# Designing a minibinder against a bacterial pyrophosphokinase

Our target is 2-amino-4-hydroxy-6-hydroxymethyldihydropteridine pyrophosphokinase from Saccharospirillaceae: MSHAWIALGSNLGDSGALLDEALEQIAQLPDSQLLASSARYRTAPIGGPEQPDYLNAACLIDTHLEPTELLQALQQIEQSAGRERHERWGPRTLDLDIIAIDNLLSTDPILTLPHPRAHQRAFVLYPLADLSPRPLIAGHNVQHWLDLVADQAIKRLPD

We start from this 64-residue minibinder: RSILEIFESDDLTLEEMIELALQRGEFSPEMAEALLELAREFGDEFAQHFARKQFFRQYGFRLN

Co-folded model of the target and the binder:
Amino acid sequence: MSHAWIALGSNLGDSGALLDEALEQIAQLPDSQLLASSARYRTAPIGGPEQPDYLNAACLIDTHLEPTELLQALQQIEQSAGRERHERWGPRTLDLDIIAIDNLLSTDPILTLPHPRAHQRAFVLYPLADLSPRPLIAGHNVQHWLDLVADQAIKRLPD
Amino acid sequence: RSILEIFESDDLTLEEMIELALQRGEFSPEMAEALLELAREFGDEFAQHFARKQFFRQYGFRLN
């Protein structure tokens, strides 16, 4: 069994319901158990086309899935959400990212672990700080990185 | 049409997406090879979804 930290984001439609549905599907992954989920956070999109604000969260799972199997399972959840809404030019429906799996280091381009930019993103770090245990990212704990992103606007939503 | 709008569309094949991202220096040759391997294992549509996600991350578009 491995600990995997997963970041969730959505800015299309009822984003709260989309995150709830994604967490339910993650909890039902084979050989896996959802251990914890964070509060929800609202952030502005970074760059790109004009879009609504995002809802962001994170979760911690325990899993026997191999890292690439977990990646494939999460992408199937993303694609299912996208097909159901059928948006060609609209906001992104659901984005799921693996932030870390235990203390694994990977330079594989399709599965870089820890996530190479998580430590630069308040919308990843704040939800991760709600979880216990927390991953090391780029050799430091989550709190170390939180101190460095204080200038990024983010709002914790009530539970 | 901007490059971002083109890459978001359904108009590109996986190979066209990879070629465009390589030409712009957005993907390494290693990423391109990994995407083709991903397509062989899980199909082109799955690899295209992953490629779009990786491309937008480099422009800061990842879902935040």
């Amino acid at each position: 069994m491995s600990h995997a930290w997963i970041a969730l984001g959505s800015n299309l439609g009822d984003s709260g319901a989309l995150l709830d549905e994604a967490l339910e599907q993650i909890a039902q992954l084979p050989d896996s158990q959802l251990l914890a989920s964070s509060a929800r956070y609202r952030t502005a999109p970074i760059g790109g086309p004009e879009q609504p604000d995002y809802l962001n969260a994170a979760c911690l799972i325990d899993t026997h899935l191999e890292p690439t199997e977990l990646l494939q399972a999460l992408q199937q959840i993303e694609q299912s959400a996208g097909r159901e809404r059928h948006e060609r030019w609209g906001p992104r429906t659901l984005d799921l990212d693996i932030i870390a799996i235990d203390n694994l280091l990977s330079t594989d381009p399709i599965l870089t672990l820890p996530h190479p930019r998580a430590h630069q993103r308040a919308f990843v770090l704040y939800p991760l700080a709600d979880l216990s245990p927390r991953p090391l990212i780029a050799g430091h704990n989550v709190q170390h990185w939180l101190d460095l992103v204080a200038d990024q606007a983010i709002k914790r939503l009530p539970d | 049409r901007s490059i971002l709008e083109i890459f978001e569309s359904d108009d590109l094949t996986l190979e066209e997406m990879i070629e465009l991202a390589l030409q712009r220096g957005e993907f390494s040759p290693e990423m391109a090879e990994a995407l083709l391997e991903l397509a062989r294992e899980f199909g082109d549509e799955f690899a295209q979804h992953f490629a779009r996600k990786q491309f937008f991350r480099q422009y800061g578009f990842r879902l935040n």

Now the site. The binder's third helix lies against the target's Q72, P109 and I110. Its fourth helix runs along the target's Q75, E78 and Q79 and reaches the strand carrying D95 and D97, and its tail extends toward the target's P49 and F123. Every structure and binding effect here comes from computation, not experiment.

We compare each trial with the incumbent, the best design so far. Substituted positions always belong to the binder, and the residues they touch belong to the target.

Trial 1. We begin with S to D at position 9 and F to M at position 61, both in loops. S9 grazes W89, and F61 rests on P49. The result is level with the incumbent by the score, so the starting design stays. D9 has no lasting contact and M61 only brushes R92, which suggests that the ring on P49 contributes little.

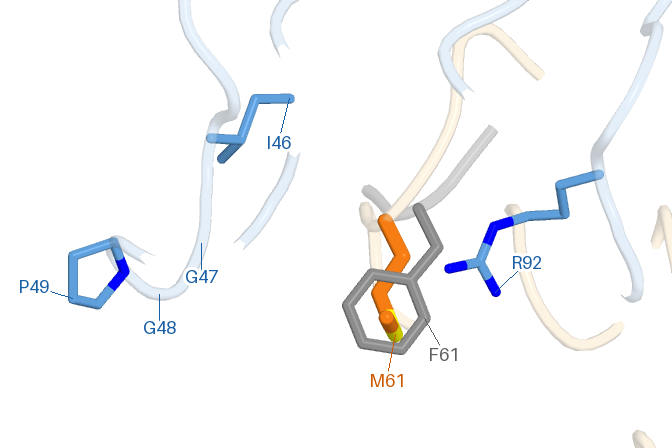
F to M at position 61 near the target's P49 and R92, with the old side chain gray, the new one orange and target residues blue. Each close-up shows one of several predicted models, with close polar atoms joined by dashes; the description keeps to bonds found in a majority of the models.

Trial 2. Next come E to D at position 8, where the first helix just reaches R88, and F to R at position 61, over P49. These are expected neither to help nor to hurt, and we keep neither. D8 packs on W89 and hydrogen-bonds to the backbone of W89 and G90, while R61 finds no steady partner. The gain and loss may cancel, or both may be minor.

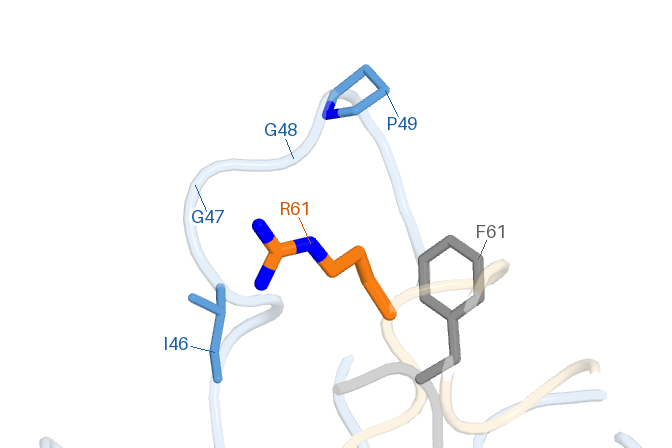
F to R at position 61, with the target's I46 through P49.

Trial 3. Here we have E to Q at position 8, near R88, and F to Y at positions 46 and 50 in the fourth helix. F46 lies on Q72 and Q75, and F50 on L71, Q75 and I110. The variant is expected to be a weaker binder and is set aside. It cannot be placed reliably on the target. Perhaps the added hydroxyls are costly to bury, but we have no contacts to check.

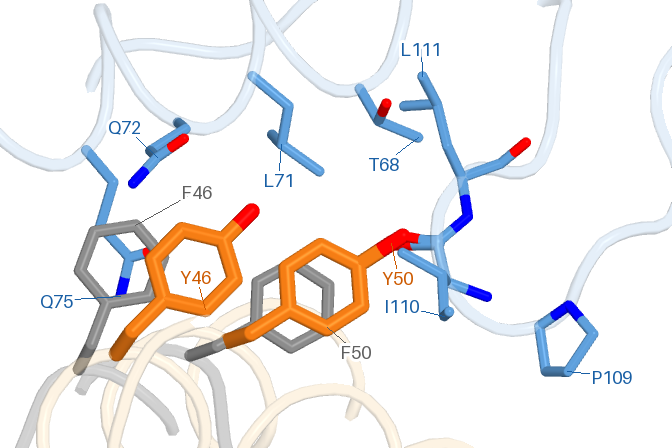
F to Y at positions 46 and 50, with the target's L71, Q72, Q75 and I110.

Trial 4. Take R to M at position 1, F to K at position 46 and F to Q at position 61. R1 has no regular partner, while the two rings cover Q72, Q75 and P49. This design is inferior by the score, and the incumbent stands. The binding pose is again uncertain. Since position 61 has already tolerated a polar residue, a charge buried at 46 is a plausible suspect.

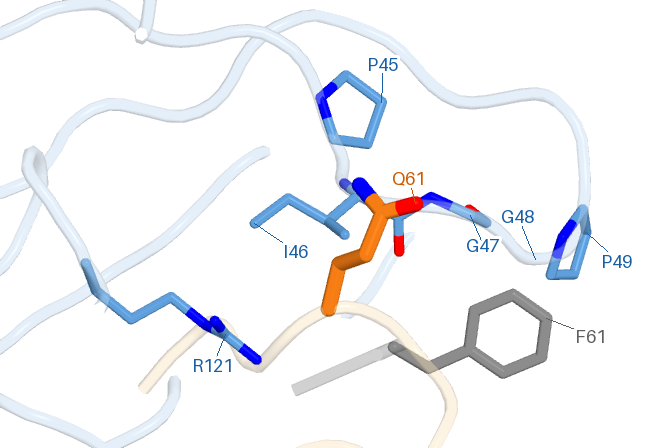
F to Q at position 61, laid onto the earlier design's pose beside the target's I46 and P49.

Trial 5. In the tail, we try L to Q at position 63 and N to Q at position 64. L63 packs on G9 and D95, with a backbone hydrogen bond to D95, and N64 skims I46. The pair is expected to help and gives us a new incumbent. Q63 hydrogen-bonds to T43 and N56 and packs on Y54 and F123, while the backbone of Q64 bonds to R117. Glutamine probably suits this mixed surface because its carbon chain can lie against rings while its amide finds polar partners.

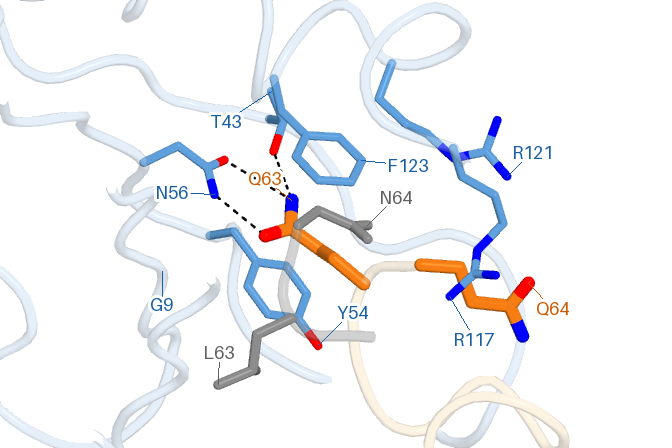
L to Q at position 63 and N to Q at position 64, with the target's T43, Y54, N56, R117 and F123.

Trial 6. Now consider E to L at position 26, F to S at position 46 and F to L at position 61. E26 sits in a loop without target contacts, F46 covers L71, Q72 and Q75, and F61 lies on P49. We expect a much stronger binder, and all three are carried forward. L26 stays free of the target, L61 keeps the P49 contact, and the backbone of S46 bonds to Q75. The binder's E41 also gains a hydrogen bond to T68, and its F42 packs on E69. A small residue at 46 may let the helices settle closer, though its share is not isolated.

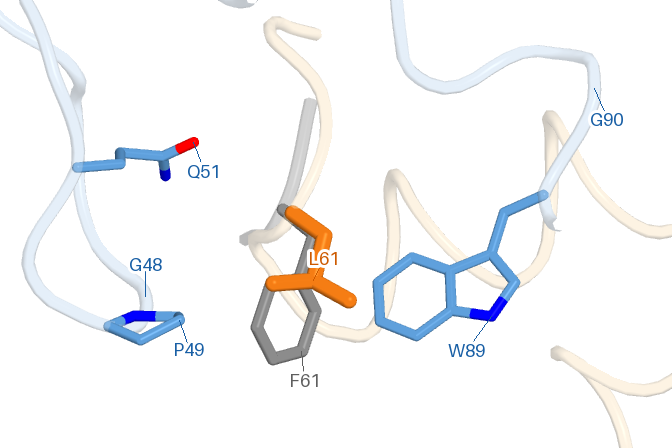
F to L at position 61, with the target's P49, Q51 and W89.

Trial 7. We make F to L at position 50, which packs on I110, and Q to M at position 63, which bonds to T43, N56 and Y54. These are expected to hurt badly, and we drop them. The pose moves. L50 still reaches I110 and adds L71, but M63 holds on to nothing, and the third helix loses contacts with T68, P109 and I110. Methionine cannot reproduce the amide's hydrogen bonds, a likely cause, although the smaller residue at 50 may contribute.

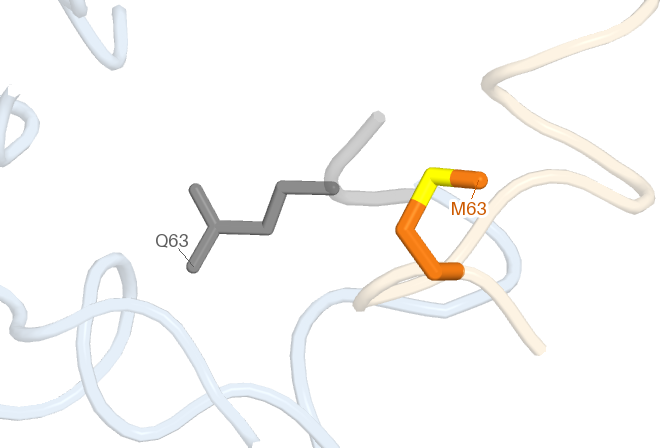
Q to M at position 63, with the old binder laid onto the new pose and no target residue close enough to draw.

Trial 8. Two charges are reversed: E to R at position 41, which bonds to T68, and E to K at position 45, which grazes Q79. The score shows essentially no difference, so the incumbent remains. R41 only brushes T68 and E69, and K45 has no lasting contact. The hydrogen bond to T68 appears dispensable.

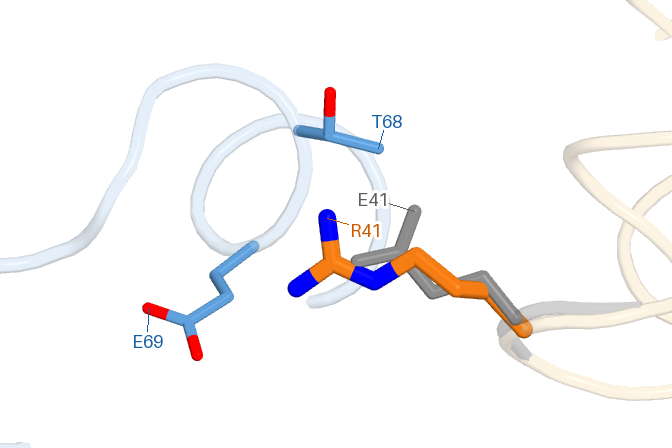
E to R at position 41, with the target's T68 and E69.

Trial 9. In the fourth helix we try H to L at position 49 and K to R at position 53. H49 bonds to E78 and packs on Q75, Q79 and P91. K53 forms salt bridges with E78 and D97, bonds to the L96 backbone and packs on P91 and D95. The variant is far inferior by the score and is discarded. L49 lies on Q79 and W89 but cannot bond to E78. R53 keeps the salt bridges and backbone bond yet loses the packing, so charge alone seems insufficient here.

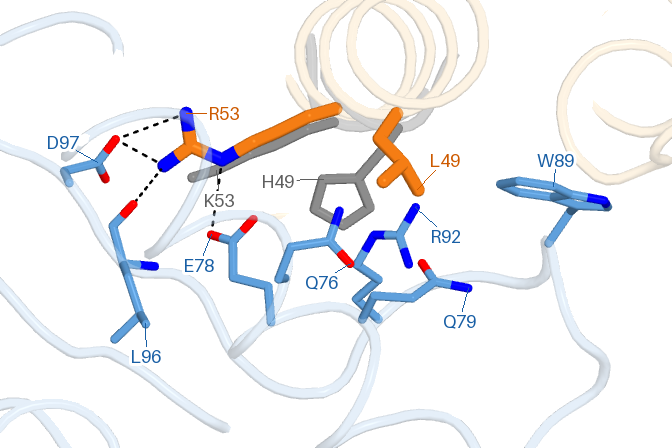
K to R at position 53 and H to L at position 49, with the target's E78, Q79, W89, L96 and D97.

Trial 10. The substitutions are H to T at position 49, R to N at position 52 and K to V at position 53. R52 has no steady partner, whereas H49 and K53 share E78. A much weaker binder is expected, and nothing is kept. No dependable pose emerges. Valine cannot pair with the target's acids, and threonine may be too short to reach E78. Both also favor helices less, so the fold could suffer.

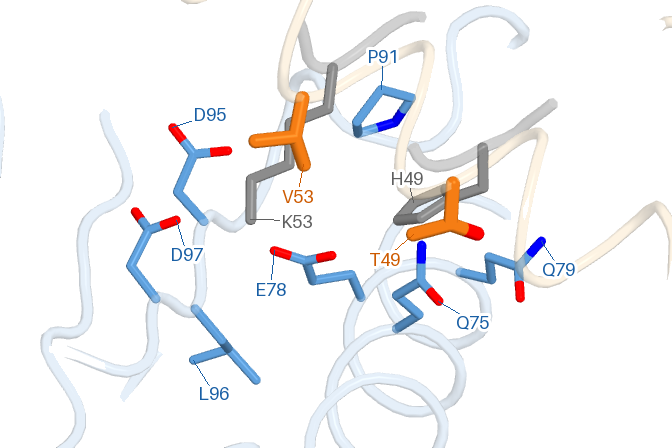
K to V at position 53 and H to T at position 49, laid onto the earlier design's pose with the target's E78, D95 and D97.

Trial 11. We combine E to K at positions 8 and 30 with K to R at position 53. E8 rests on W89, E30 skims P109, and K53 bridges E78 and D97. The set is expected to hurt greatly, leaving the incumbent in place. K8 loosens from W89, and K30 packs on P109. R53 keeps its salt bridges but comes close to the target's R92, another positive charge. With trial 9, this suggests that arginine's broad tip fits poorly, though it is never tested alone.

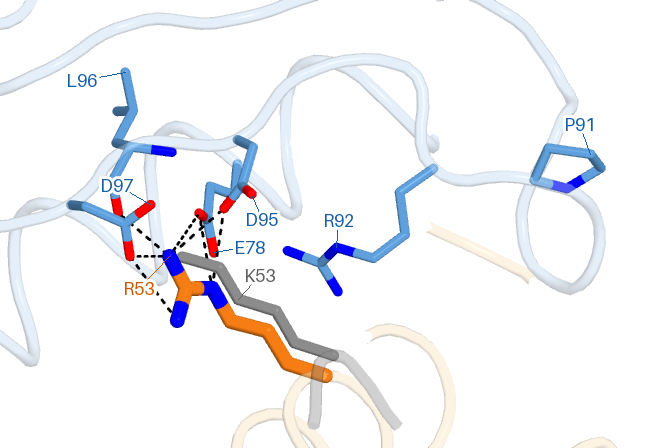
K to R at position 53, with the target's E78, R92, D95 and D97.

Trial 12. Next are R to E at position 24, in the second helix, and E to R at positions 37 and 41, in the third. Only E41 has a steady contact, its bond to T68. This design is superior by the score and becomes the incumbent. E24 makes no contact, but R37 forms a salt bridge with D108, and R41 with E66 and E69. Positive charge plausibly complements this acidic edge. R41 brought no gain in trial 8, so its value seems to depend on the accompanying substitutions.

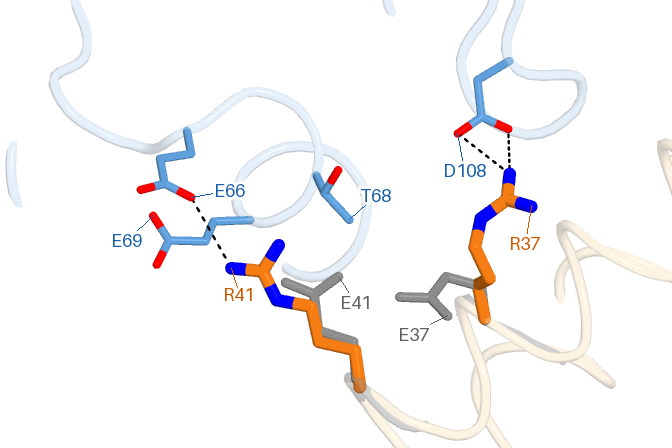
E to R at positions 37 and 41, with the target's E66, E69 and D108.

Trial 13. We try S to D at positions 9 and 28, loop residues with no regular partners, and A to G at position 34, which packs on P109 and I110. Expected binding is about unchanged, and we keep the incumbent. Neither aspartate engages the target, and G34 only grazes I110. The alanine's methyl group apparently matters little.

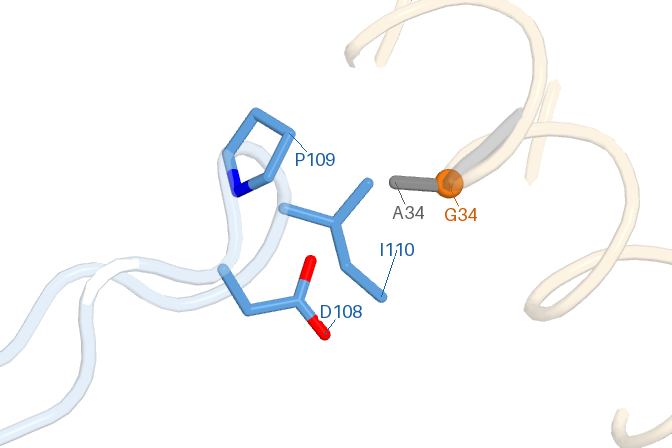
A to G at position 34, with the target's D108, P109 and I110.

Trial 14. Here come F to W at position 7, F to N at position 42 and H to L at position 49. F7, in the first helix, has no steady contact, F42 covers T68, E69 and Q72, and H49 bonds to E78. The variant is expected to be a far weaker binder and is rejected. The binder shifts, and although the backbone of W7 bonds to R88, both N42 and L49 disengage. The binder's R41 also loses E66. Removing two neighboring supports probably unseats the helices.

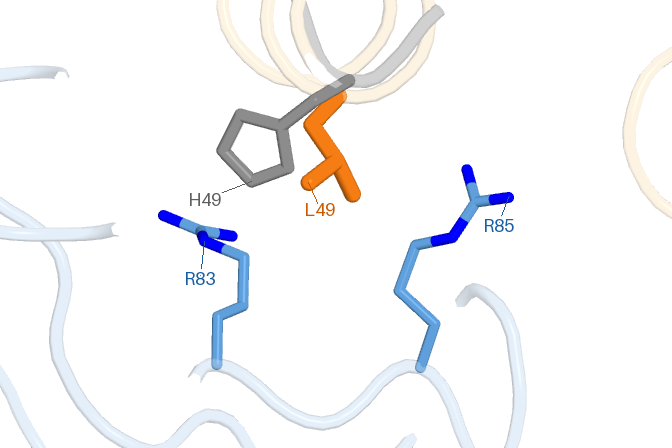
H to L at position 49, with the old binder laid onto the new pose near the target's R83 and R85.

Trial 15. Consider E to D at position 8, H to R at position 49 and Q to H at position 63. The old residues engage W89, E78, and the T43 and N56 pair, respectively. By the score this is inferior, so the incumbent holds. D8 merely brushes R88 and P91, R49 bonds to Q79 instead of E78, and H63 retains only packing on Y54. As D8 was tolerated in trial 2, the hydrogen bonds lost at 49 and 63 are the likelier cause.

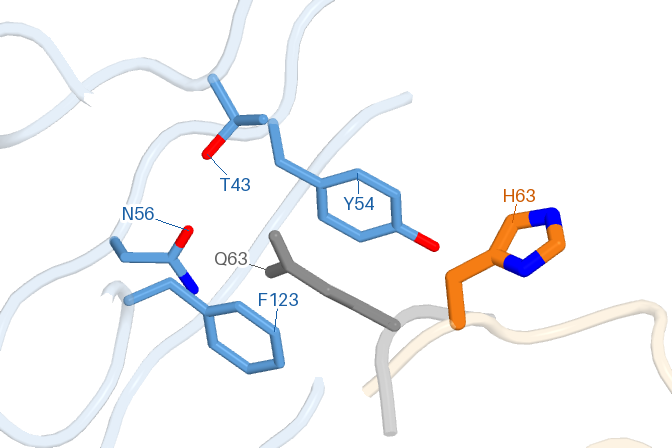
Q to H at position 63, with the target's T43, Y54, N56 and F123.

Trial 16. We make E to D at position 15, a second-helix residue without target contacts, and L to I at position 35, which just reaches I110. The two designs are about even by the score, and the incumbent stays. D15 remains unengaged and I35 still only grazes I110, as we might expect of conservative substitutions at the periphery.

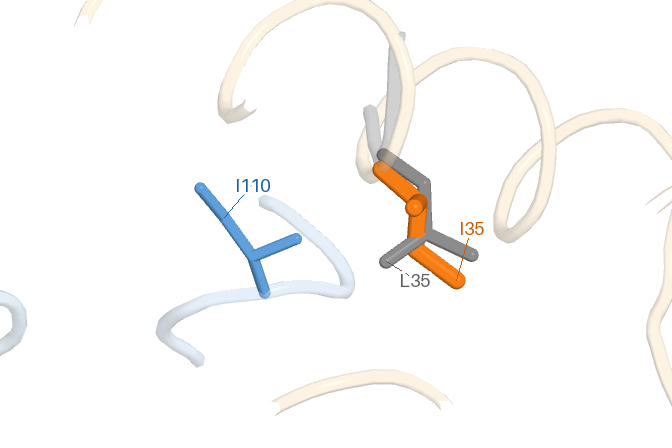
L to I at position 35, with the target's I110.

Trial 17. Now we have S to F at position 46, L to A at position 61 and Q to L at position 63. S46 bonds to Q75, L61 rests on P49, and Q63 bonds to T43, N56 and Y54. These are expected to hurt severely and are not kept. In a displaced pose, F46 covers L71, Q72 and Q75, A61 loses P49, and L63 has only a backbone bond to R121. Restoring the original residues at 46 and 63 probably undoes much of the earlier gain.

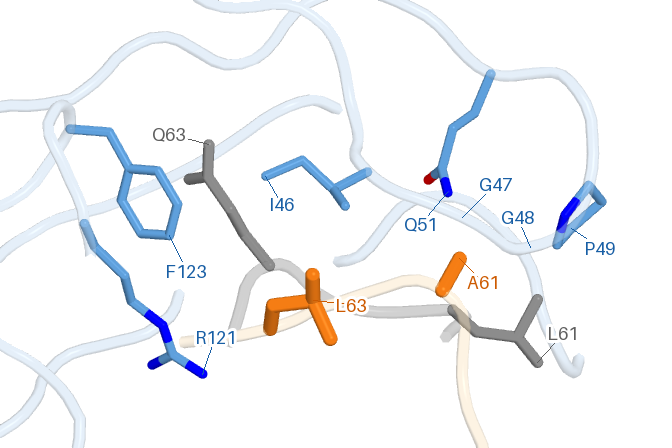
Q to L at position 63 and L to A at position 61, with the target's P49, R121 and F123.

The best design overall is that of trial 12, which includes the substitutions of trials 5 and 6. Its modelled interface is confident, and it is expected to be a much stronger binder than the start: RSILEIFESDDLTLEEMIELALQEGLFSPEMAEALLRLARRFGDESAQHFARKQFFRQYGLRQQ

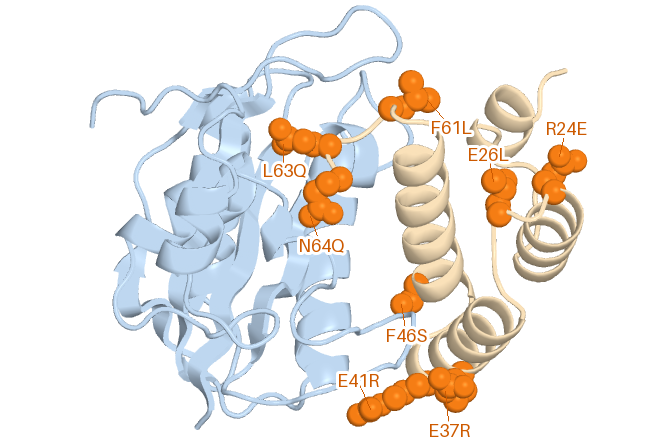
The whole final complex, with the target pale blue, the binder pale orange and side chains that differ from the start as orange spheres.

So what does this target want? Remembering that every trial changes several residues together, the predictions favor a polar center on the binder: lysine at 53 between the target's E78 and D97, and histidine at 49 bonding to E78. They favor a small serine at 46 against Q75, flanked by phenylalanines at 42, on T68, E69 and Q72, and at 50, on I110. Arginines at 37 and 41 suit the target's acidic D108, E66 and E69. In the tail, the preference is for glutamine at 63, bonding to T43 and N56, with glutamine at 64 beside R117. The binder's R57 and R62 pair with the target's D97 and D95 but are never varied, while positions 9, 34 and 35 look tolerant, as does 61 in the starting design.

The predictions argue against replacing the binder's H49 or K53, even with arginine, against large side chains at 46, and against giving up the amide at 63 for a hydrophobic group or a ring.